Tuning a nanobody against acyl carrier protein

The target is acyl carrier protein from Paenibacillus: MNTEQIEAQVAALLKQKIHRDIEKNSDLKSAGLDSMKAIDLLLELEEEFEITIPDEYMINDTFASMNSIVIMIDTLKNSRIS

The starting nanobody, numbered sequentially rather than by an antibody scheme: QLQLQESGPGLVKPSETLSLTCTVSGGSIKNIRAFWGWIRQPPGKGLEWIGHILFDGYPNYNPSLENRVTISVDTSKNQFSLKLSSVTAADTAVYYCARLAYDRRRGIYIEYRGQGTLVTVSS

The two are predicted to dock like this:
Amino acid sequence: MNTEQIEAQVAALLKQKIHRDIEKNSDLKSAGLDSMKAIDLLLELEEEFEITIPDEYMINDTFASMNSIVIMIDTLKNSRIS
Amino acid sequence: QLQLQESGPGLVKPSETLSLTCTVSGGSIKNIRAFWGWIRQPPGKGLEWIGHILFDGYPNYNPSLENRVTISVDTSKNQFSLKLSSVTAADTAVYYCARLAYDRRRGIYIEYRGQGTLVTVSS
């Protein structure tokens, strides 16, 4: 799975949560991704990409933007597959 | 390893406020998927959920206690707290702090729990 495919899937999930298209670097909390929506998104990301997200990603600004989420998924998919 | 440690007075007089602090070590309280919760077990009874809070979100309280309970977070100290006002003998229990997680199938469940601290409400 390449970065463009990851971006498209993440954008679709975010649109489902906050009901609008999101700019790549927009602040997700300000755009309407509240704490409960963020948890629900996390669960959907794990299912969609077949990954387990470690705690270290929960305490850095990974969920601050769509771009941060995409980078995390790309990292987790590549390190697990290699 | 994430560890949770309860602290506070073990004896509280009726009508006063029970106050406990949970210190989180081996992990950050600012974890966005962690619910920080308080649970109690009265003598000879099962566990009772008191409430929980995300570090930057809304508290959620057991409706039977919500008029008397406050849960708060101090991110600078990596701690969260419980205040339960107007206590009676019925509030005597072992109190646990916990990190709770959410699963769509199970709902909210205990992921990590402290060792517990007995709080006795007595004259």

Every structure and binding outcome here is a computed prediction, not a measurement.

1. Problem: Binder I32, in CDR1, rests against target M58 and F63 and shares a backbone hydrogen bond with that methionine. Does the I32->V mutant bind better or worse than the starting template? Solution: Better; predicted binding improves, and this becomes the template. V32 lies against target D55, M58 and I59. Some CDR1 packing is lost, but binder Y58 reaches target D34 and S35, and binder Y102 hydrogen-bonds to target D40. The smaller side chain may let the other loops settle closer.

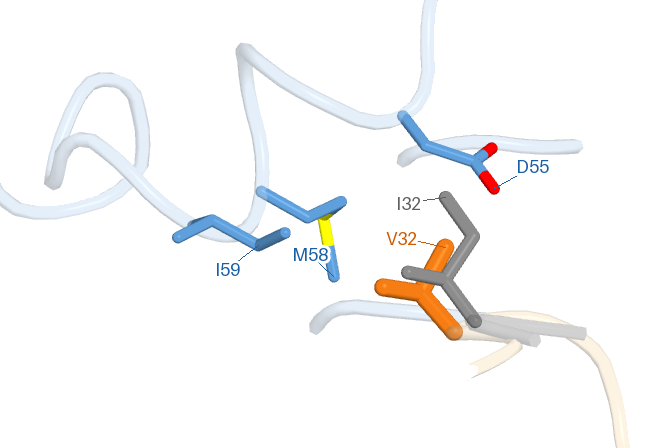
I32->V beside target D55, M58 and I59, with the old binder laid onto the new pose, the old side chain gray, the new one orange and target residues blue. Dashes in these pictures mark polar contacts in a single prediction; only those that persist from model to model count as bonds in the text.

2. Problem: Binder R33 forms salt bridges with target E46 and D55, binder Y58 touches target D34 and S35, and binder Y102 meets target M36, D40 and L43. Is combining R33->G, Y58->M and Y102->F a good idea or a bad one? Solution: A bad idea; predicted binding drops sharply. No reliable complex emerges. Losing the arginine's charge is a plausible cause, though the substitutions are not separated here.

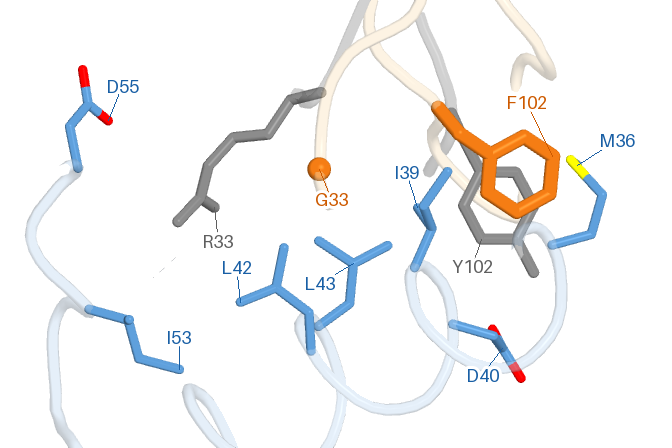
Y102->F and R33->G, with target M36, D40, L43 and D55.

3. Problem: Binder N31 in CDR1 grazes target D55. In CDR2, L54 sits against target S35 and I39, and F55 brushes target I59. With N31->L, L54->F and F55->L, would binding get stronger? Solution: No, it is predicted to weaken greatly. The binder has no dependable placement, so contacts cannot tell us which substitution is responsible.

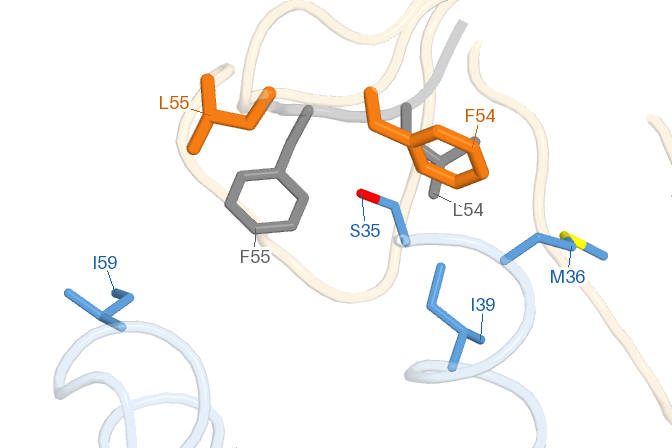
L54->F and F55->L, with target S35, M36, I39 and I59.

4. Problem: Binder F55 makes only glancing contact with target I59. Does F55->L alone enhance affinity over the template? Solution: No, predicted affinity is diminished. L55 has no lasting contact, and although CDR1 gains hydrogen bonds, binder Y58 leaves target D34 and S35. The aromatic ring may help position CDR2 even while touching little itself.

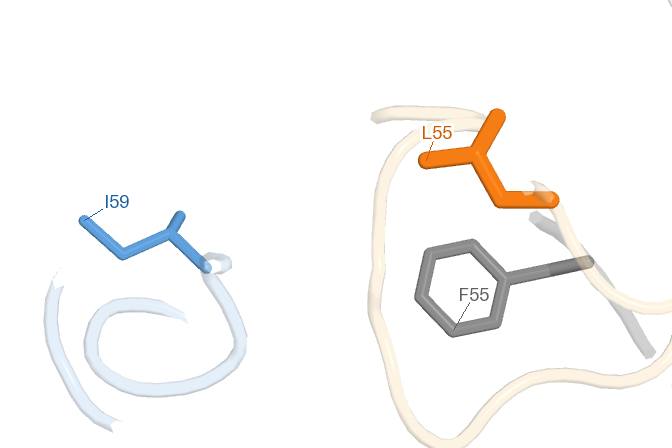
F55->L beside target I59.

5. Problem: Binder V32 nestles against target D55, M58 and I59. Does V32->L bind better or worse than the template? Solution: Much worse; predicted binding falls steeply. The model finds no convincing arrangement. Since valine also beats isoleucine, space here seems limited, and leucine, which branches farther from the backbone, may fit especially poorly.

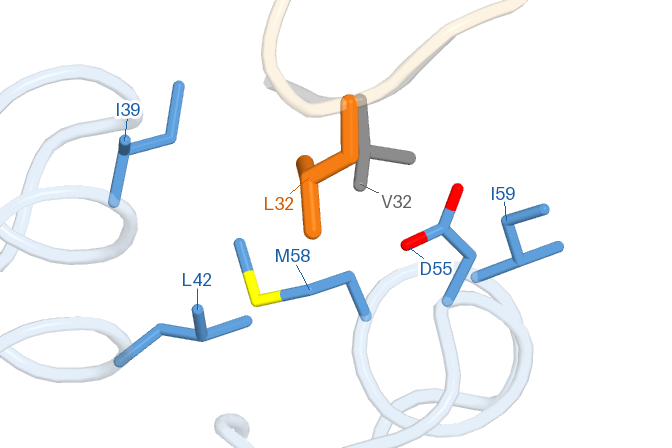
V32->L laid onto the template's pose, with target L42, D55, M58 and I59.

6. Problem: Binder R33 pairs with target E46 and D55 and hydrogen-bonds to the backbone of target I53. Is R33->M a good or bad idea for binding? Solution: A bad idea; computed binding drops a long way, leaving no trustworthy pose. Methionine is long and flexible but lacks arginine's charge and hydrogen-bond donors, which this acidic patch probably needs.

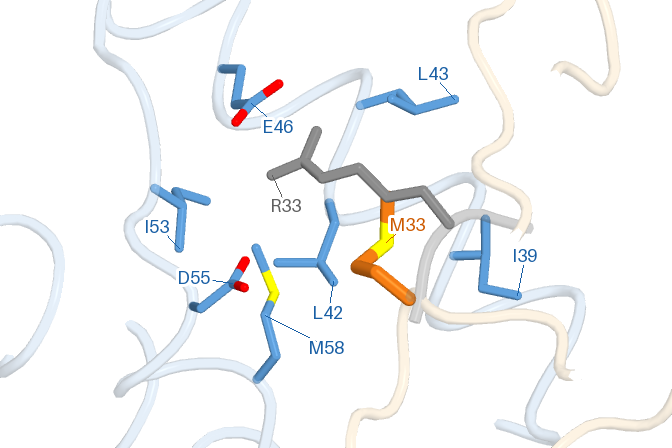
R33->M, with target L42, E46, I53, D55 and M58.

7. Problem: Binder V32 touches target D55, M58 and I59, while A101 and I108 in CDR3 have no consistent partner. If the binder carried V32->L, A101->G and I108->P, would binding strengthen? Solution: No, it is expected to weaken severely. The complex is too uncertain to read. V32->L does similar damage alone, so this says little about the CDR3 substitutions.

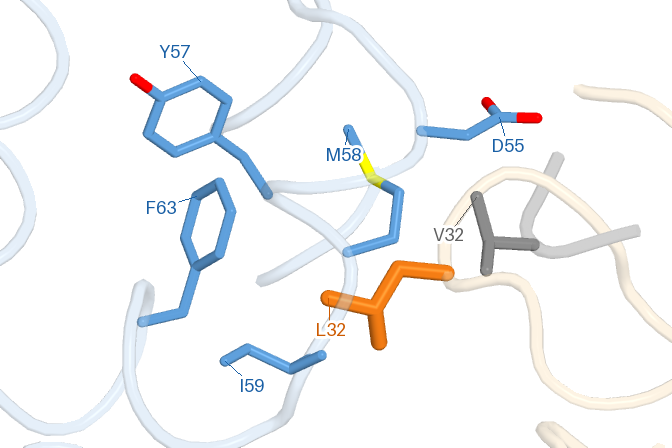
V32->L, with target D55, Y57, M58, I59 and F63.

8. Problem: Binder A101 makes no stable contact with the target. Does the A101->G mutant show enhanced affinity? Solution: No, modelled affinity is diminished. G101 finds no partner either, so contacts do not explain the loss. One possibility is that glycine makes CDR3 more flexible and costlier to hold in place.

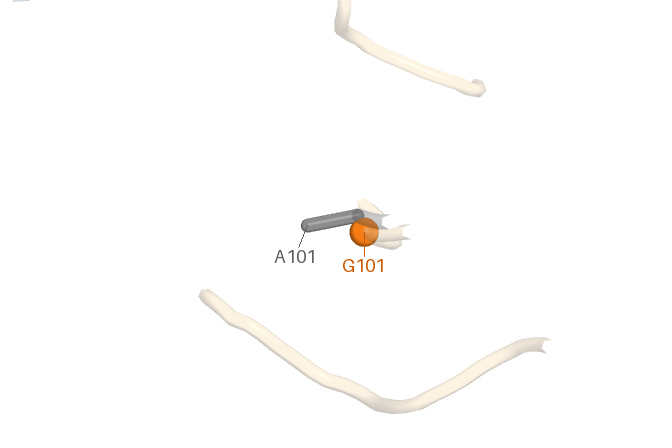
A101->G, with the old binder laid onto the new pose and no target residue near enough to draw.

9. Problem: Binder Y58, in CDR2, leans on target D34 and S35. Is binding better or worse with Y58->I? Solution: Worse; predicted binding drops. I58 only skims target S35. A short, branched side chain probably cannot cover this surface as a flat ring does.

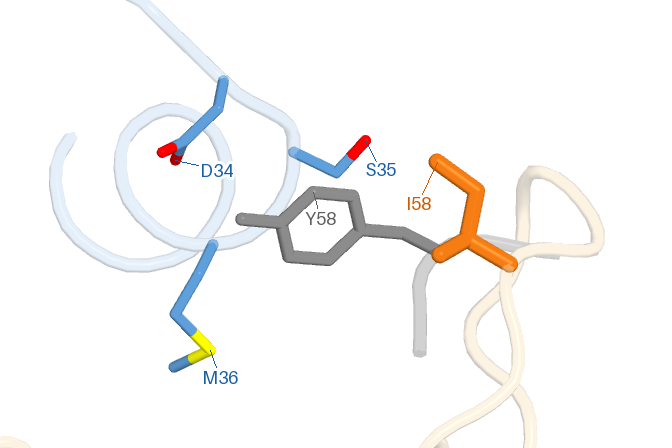
Y58->I, with target D34, S35 and M36.

10. Problem: Binder N31 lightly touches target D55, binder L54 contacts target S35 and I39, and binder D56 hydrogen-bonds to that serine. Are N31->S, L54->I and D56->E together a good idea or a bad one? Solution: A bad one; predicted binding plunges, and no credible pose remains. Each substitution is chemically mild, which suggests that length or branching matters at one or more of these sites.

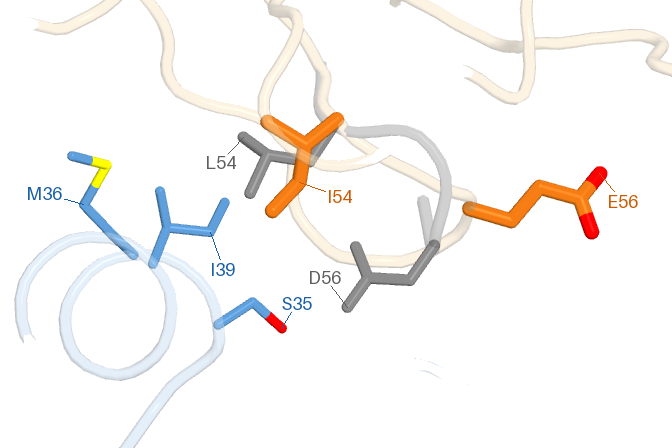
L54->I and D56->E laid onto the template's pose, with target S35, M36 and I39.

11. Problem: Binder L54, D56 and Y58 all gather around target S35. Would L54->Y, D56->Q and Y58->W make binding stronger? Solution: No, the prediction is far weaker binding. The model cannot place the binder with any certainty. All three side chains grow, so crowding is a reasonable guess.

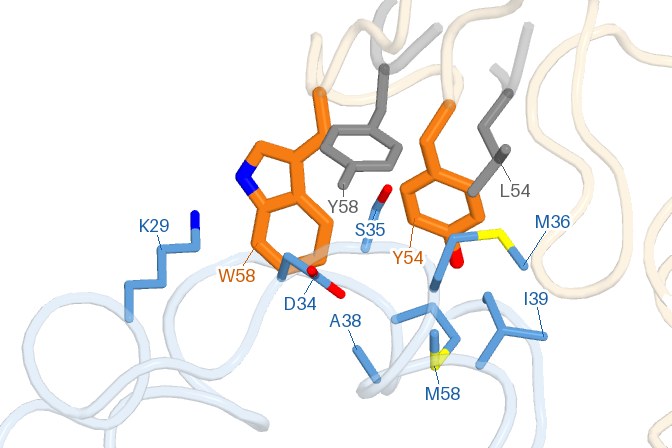
Y58->W and L54->Y, with target K29, D34, S35, A38 and I39.

12. Problem: Binder V32 contacts target D55, M58 and I59, binder F35 in CDR1 rests on target M36, and binder Y58 meets target D34 and S35. Do V32->S, F35->L and Y58->F enhance affinity? Solution: Yes, predicted affinity is greatly enhanced, and this mutant becomes the template. The binder shifts on the target. Its S32 and L35 make only light contact, while its F58 settles among target K29, L33, D34, S35, N60 and F63. Binder R33 loses its salt bridge to target D55, whose backbone now hydrogen-bonds to binder N31. Smaller CDR1 residues may allow the shift, and a ring without a hydroxyl may bury more easily, but the credit belongs to the set.

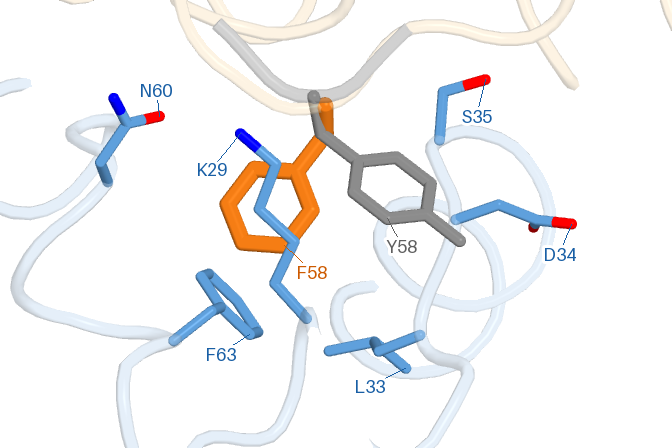
Y58->F, with the old binder laid onto the new pose, among target K29, L33, D34, S35, N60 and F63.

13. Problem: Binder R33 still pairs with target E46, binder F55 now covers target M58, I59, N60 and F63, and binder F58 sits between target L33, F63 and their neighbours. Does a mutant with R33->L, F55->V and F58->S bind better or worse? Solution: Far worse in the prediction, with no settled complex. Removing a salt bridge and both rings probably strips away electrostatic and hydrophobic anchors together.

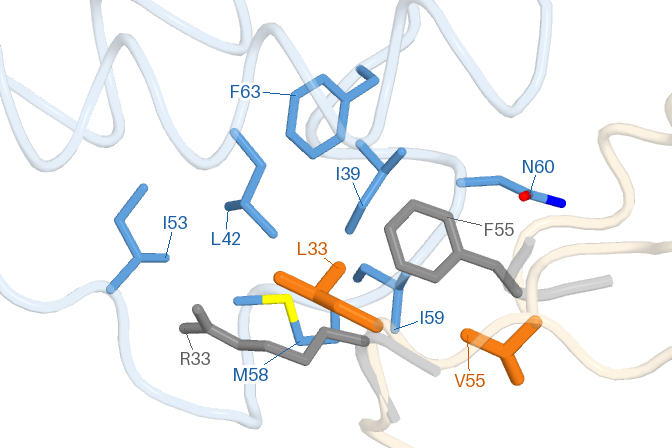
R33->L and F55->V laid onto the template's pose, with target L42, I53, M58, I59 and F63.

14. Problem: Binder F55 spans target M58, I59, N60 and F63. Is F55->M a good or bad idea? Solution: A bad idea; modelled binding drops. M55 keeps the hydrophobic partners but loses target N60. As with leucine earlier, being nonpolar seems insufficient without the broad, rigid ring.

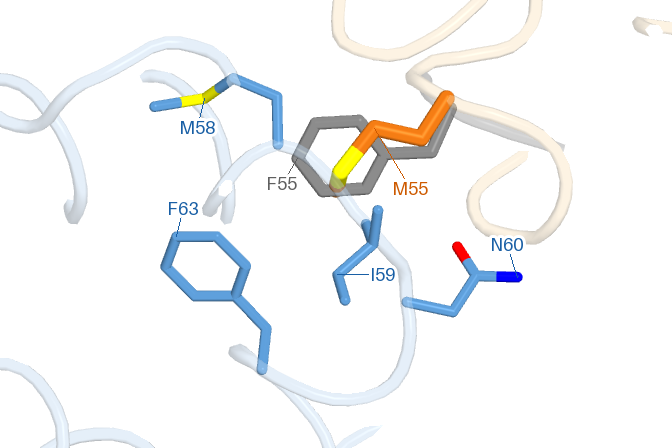
F55->M, with target M58, I59, N60 and F63.

15. Problem: Binder N31 hydrogen-bonds to the backbone of target D55, binder F55 covers the patch around target I59, and binder D56 hydrogen-bonds to target N60. With N31->E, F55->L and D56->S, would binding get stronger? Solution: No, it is predicted to weaken drastically. No pose is firm enough to inspect. Glutamate may be repelled by target D55 and E56, and F55->L was already unfavorable on an earlier template.

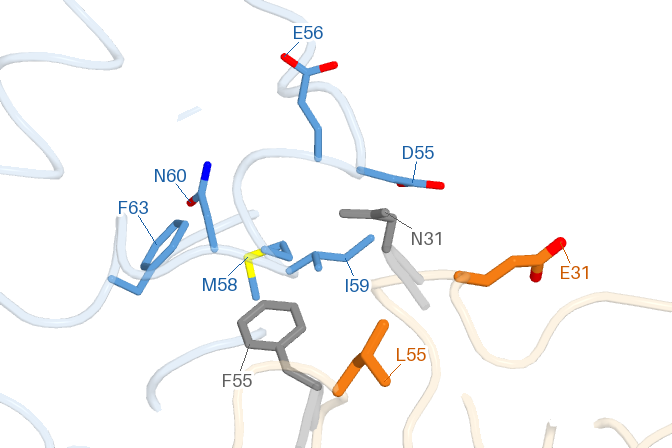
F55->L and N31->E, with target D55, E56, I59, N60 and F63.

16. Problem: Binder N31 bonds to the backbone of target D55, binder S32 grazes target M58, and binder L35 brushes target S35 and M36. Do N31->T, S32->I and L35->F enhance affinity over the template? Solution: No, computed affinity is greatly diminished, and the binding geometry is unresolved. The starting binder accommodates I32 and F35, so their bulk may conflict specifically with the shifted pose, though T31 could also contribute.

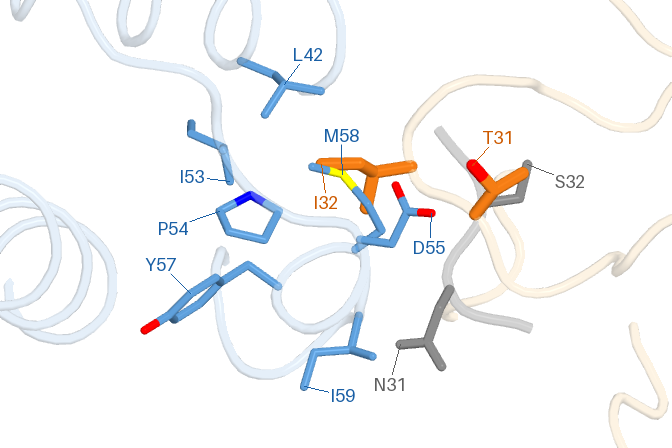
S32->I and N31->T laid onto the template's pose, with target I53, D55, M58 and I59.

17. Problem: Binder P59 in CDR2 just reaches target D34 and S35. In CDR3, Y102 lies on target M36, I39, D40 and L43, hydrogen-bonding to the aspartate, and I108 touches target M36. Is binding better or worse with P59->T, Y102->F and I108->P? Solution: Better; predicted binding improves, and all three enter the template. T59 makes a backbone-to-backbone hydrogen bond with target S35, and binder N60 gains hydrogen bonds to target D34 and S35. F102 gives up its hydrogen bond but keeps its packing, and P108 stays on target M36. Replacing proline frees a backbone NH and may help CDR2 pair with the target, although no substitution here is tested alone.

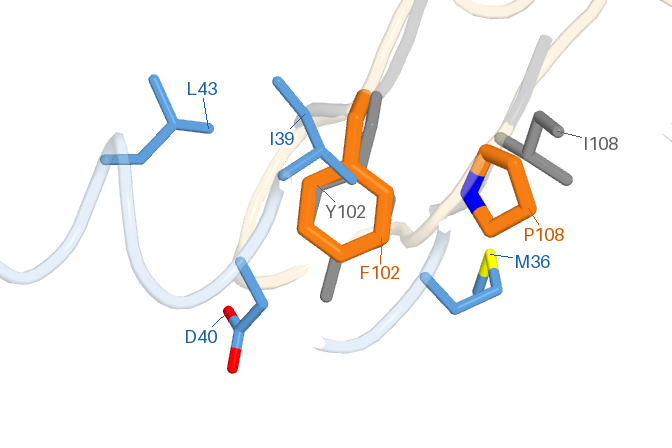
Y102->F and I108->P, with target M36, I39, D40 and L43.

18. Problem: Binder N31 hydrogen-bonds to the backbone of target D55, the backbone of binder G57 bonds to target K29 and N60, and binder F102 covers target M36, I39, D40 and L43. Are N31->V, G57->Y and F102->W a good or bad idea? Solution: A bad idea; predicted binding drops heavily. V31 loses contact, and W102 leaves target L43. Y57 gains a hydrogen bond to target D27 and presses against target K29 and N60, but binder F55, D56 and F58 all lose that asparagine. The tyrosine may displace its neighbours, with the other losses adding to the cost.

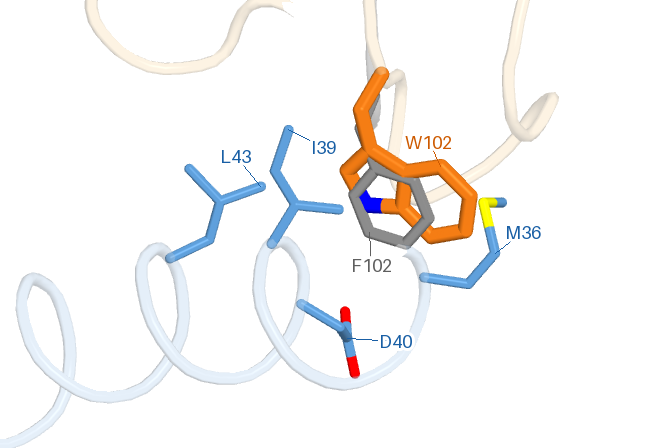
F102->W, with target M36, I39, D40 and L43.

The best design overall is mutant 17, which is predicted to bind far better than the start and has a confidently modelled interface. Its net substitutions are I32->S, F35->L, Y58->F, P59->T, Y102->F and I108->P.

Its sequence is: QLQLQESGPGLVKPSETLSLTCTVSGGSIKNSRALWGWIRQPPGKGLEWIGHILFDGFTNYNPSLENRVTISVDTSKNQFSLKLSSVTAADTAVYYCARLAFDRRRGPYIEYRGQGTLVTVSS

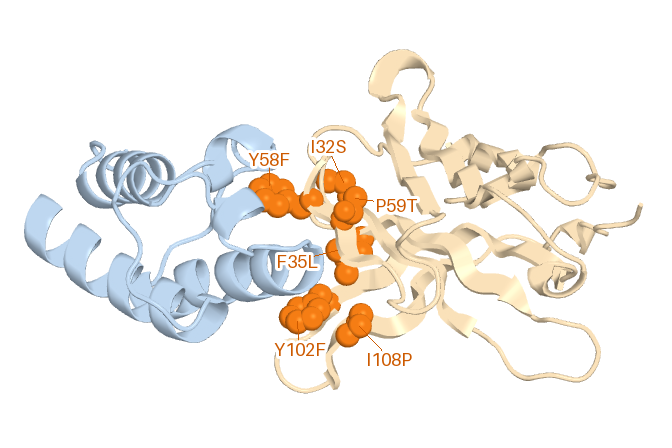
The whole final complex, with the target pale blue, the binder pale orange and side chains that differ from the start as orange spheres.

What does this target want? The predictions favor an interface centred on CDR2, with phenylalanines at binder positions 55 and 58 covering the surface around target L33, M58, I59 and F63. Binder L54 packs against target A38 and I39. Around these, binder D56, G57, T59 and N60 supply hydrogen bonds, often through the backbone, to target K29, D34, S35 and N60.

In the other loops, the favored design sets positive charge against the target's acids: binder R33 meets target E46, and binder R104, never varied here, meets target D40, E44 and E47. Binder F102 covers the helical face bearing target M36, I39 and L43, and binder N31 offers a neutral hydrogen-bond donor to the backbone of target D55. A small residue at binder position 32 is favored, as is leucine at 35, though the latter is tested only in combination.

The predictions argue against removing the binder's charge at 33, replacing its rings at 55 or 58 with nonaromatic side chains, adding bulk at 32, or putting glycine at 101. Less directly, the combined substitutions also warn against crowding CDR2 with larger residues at 54, 56 and 57.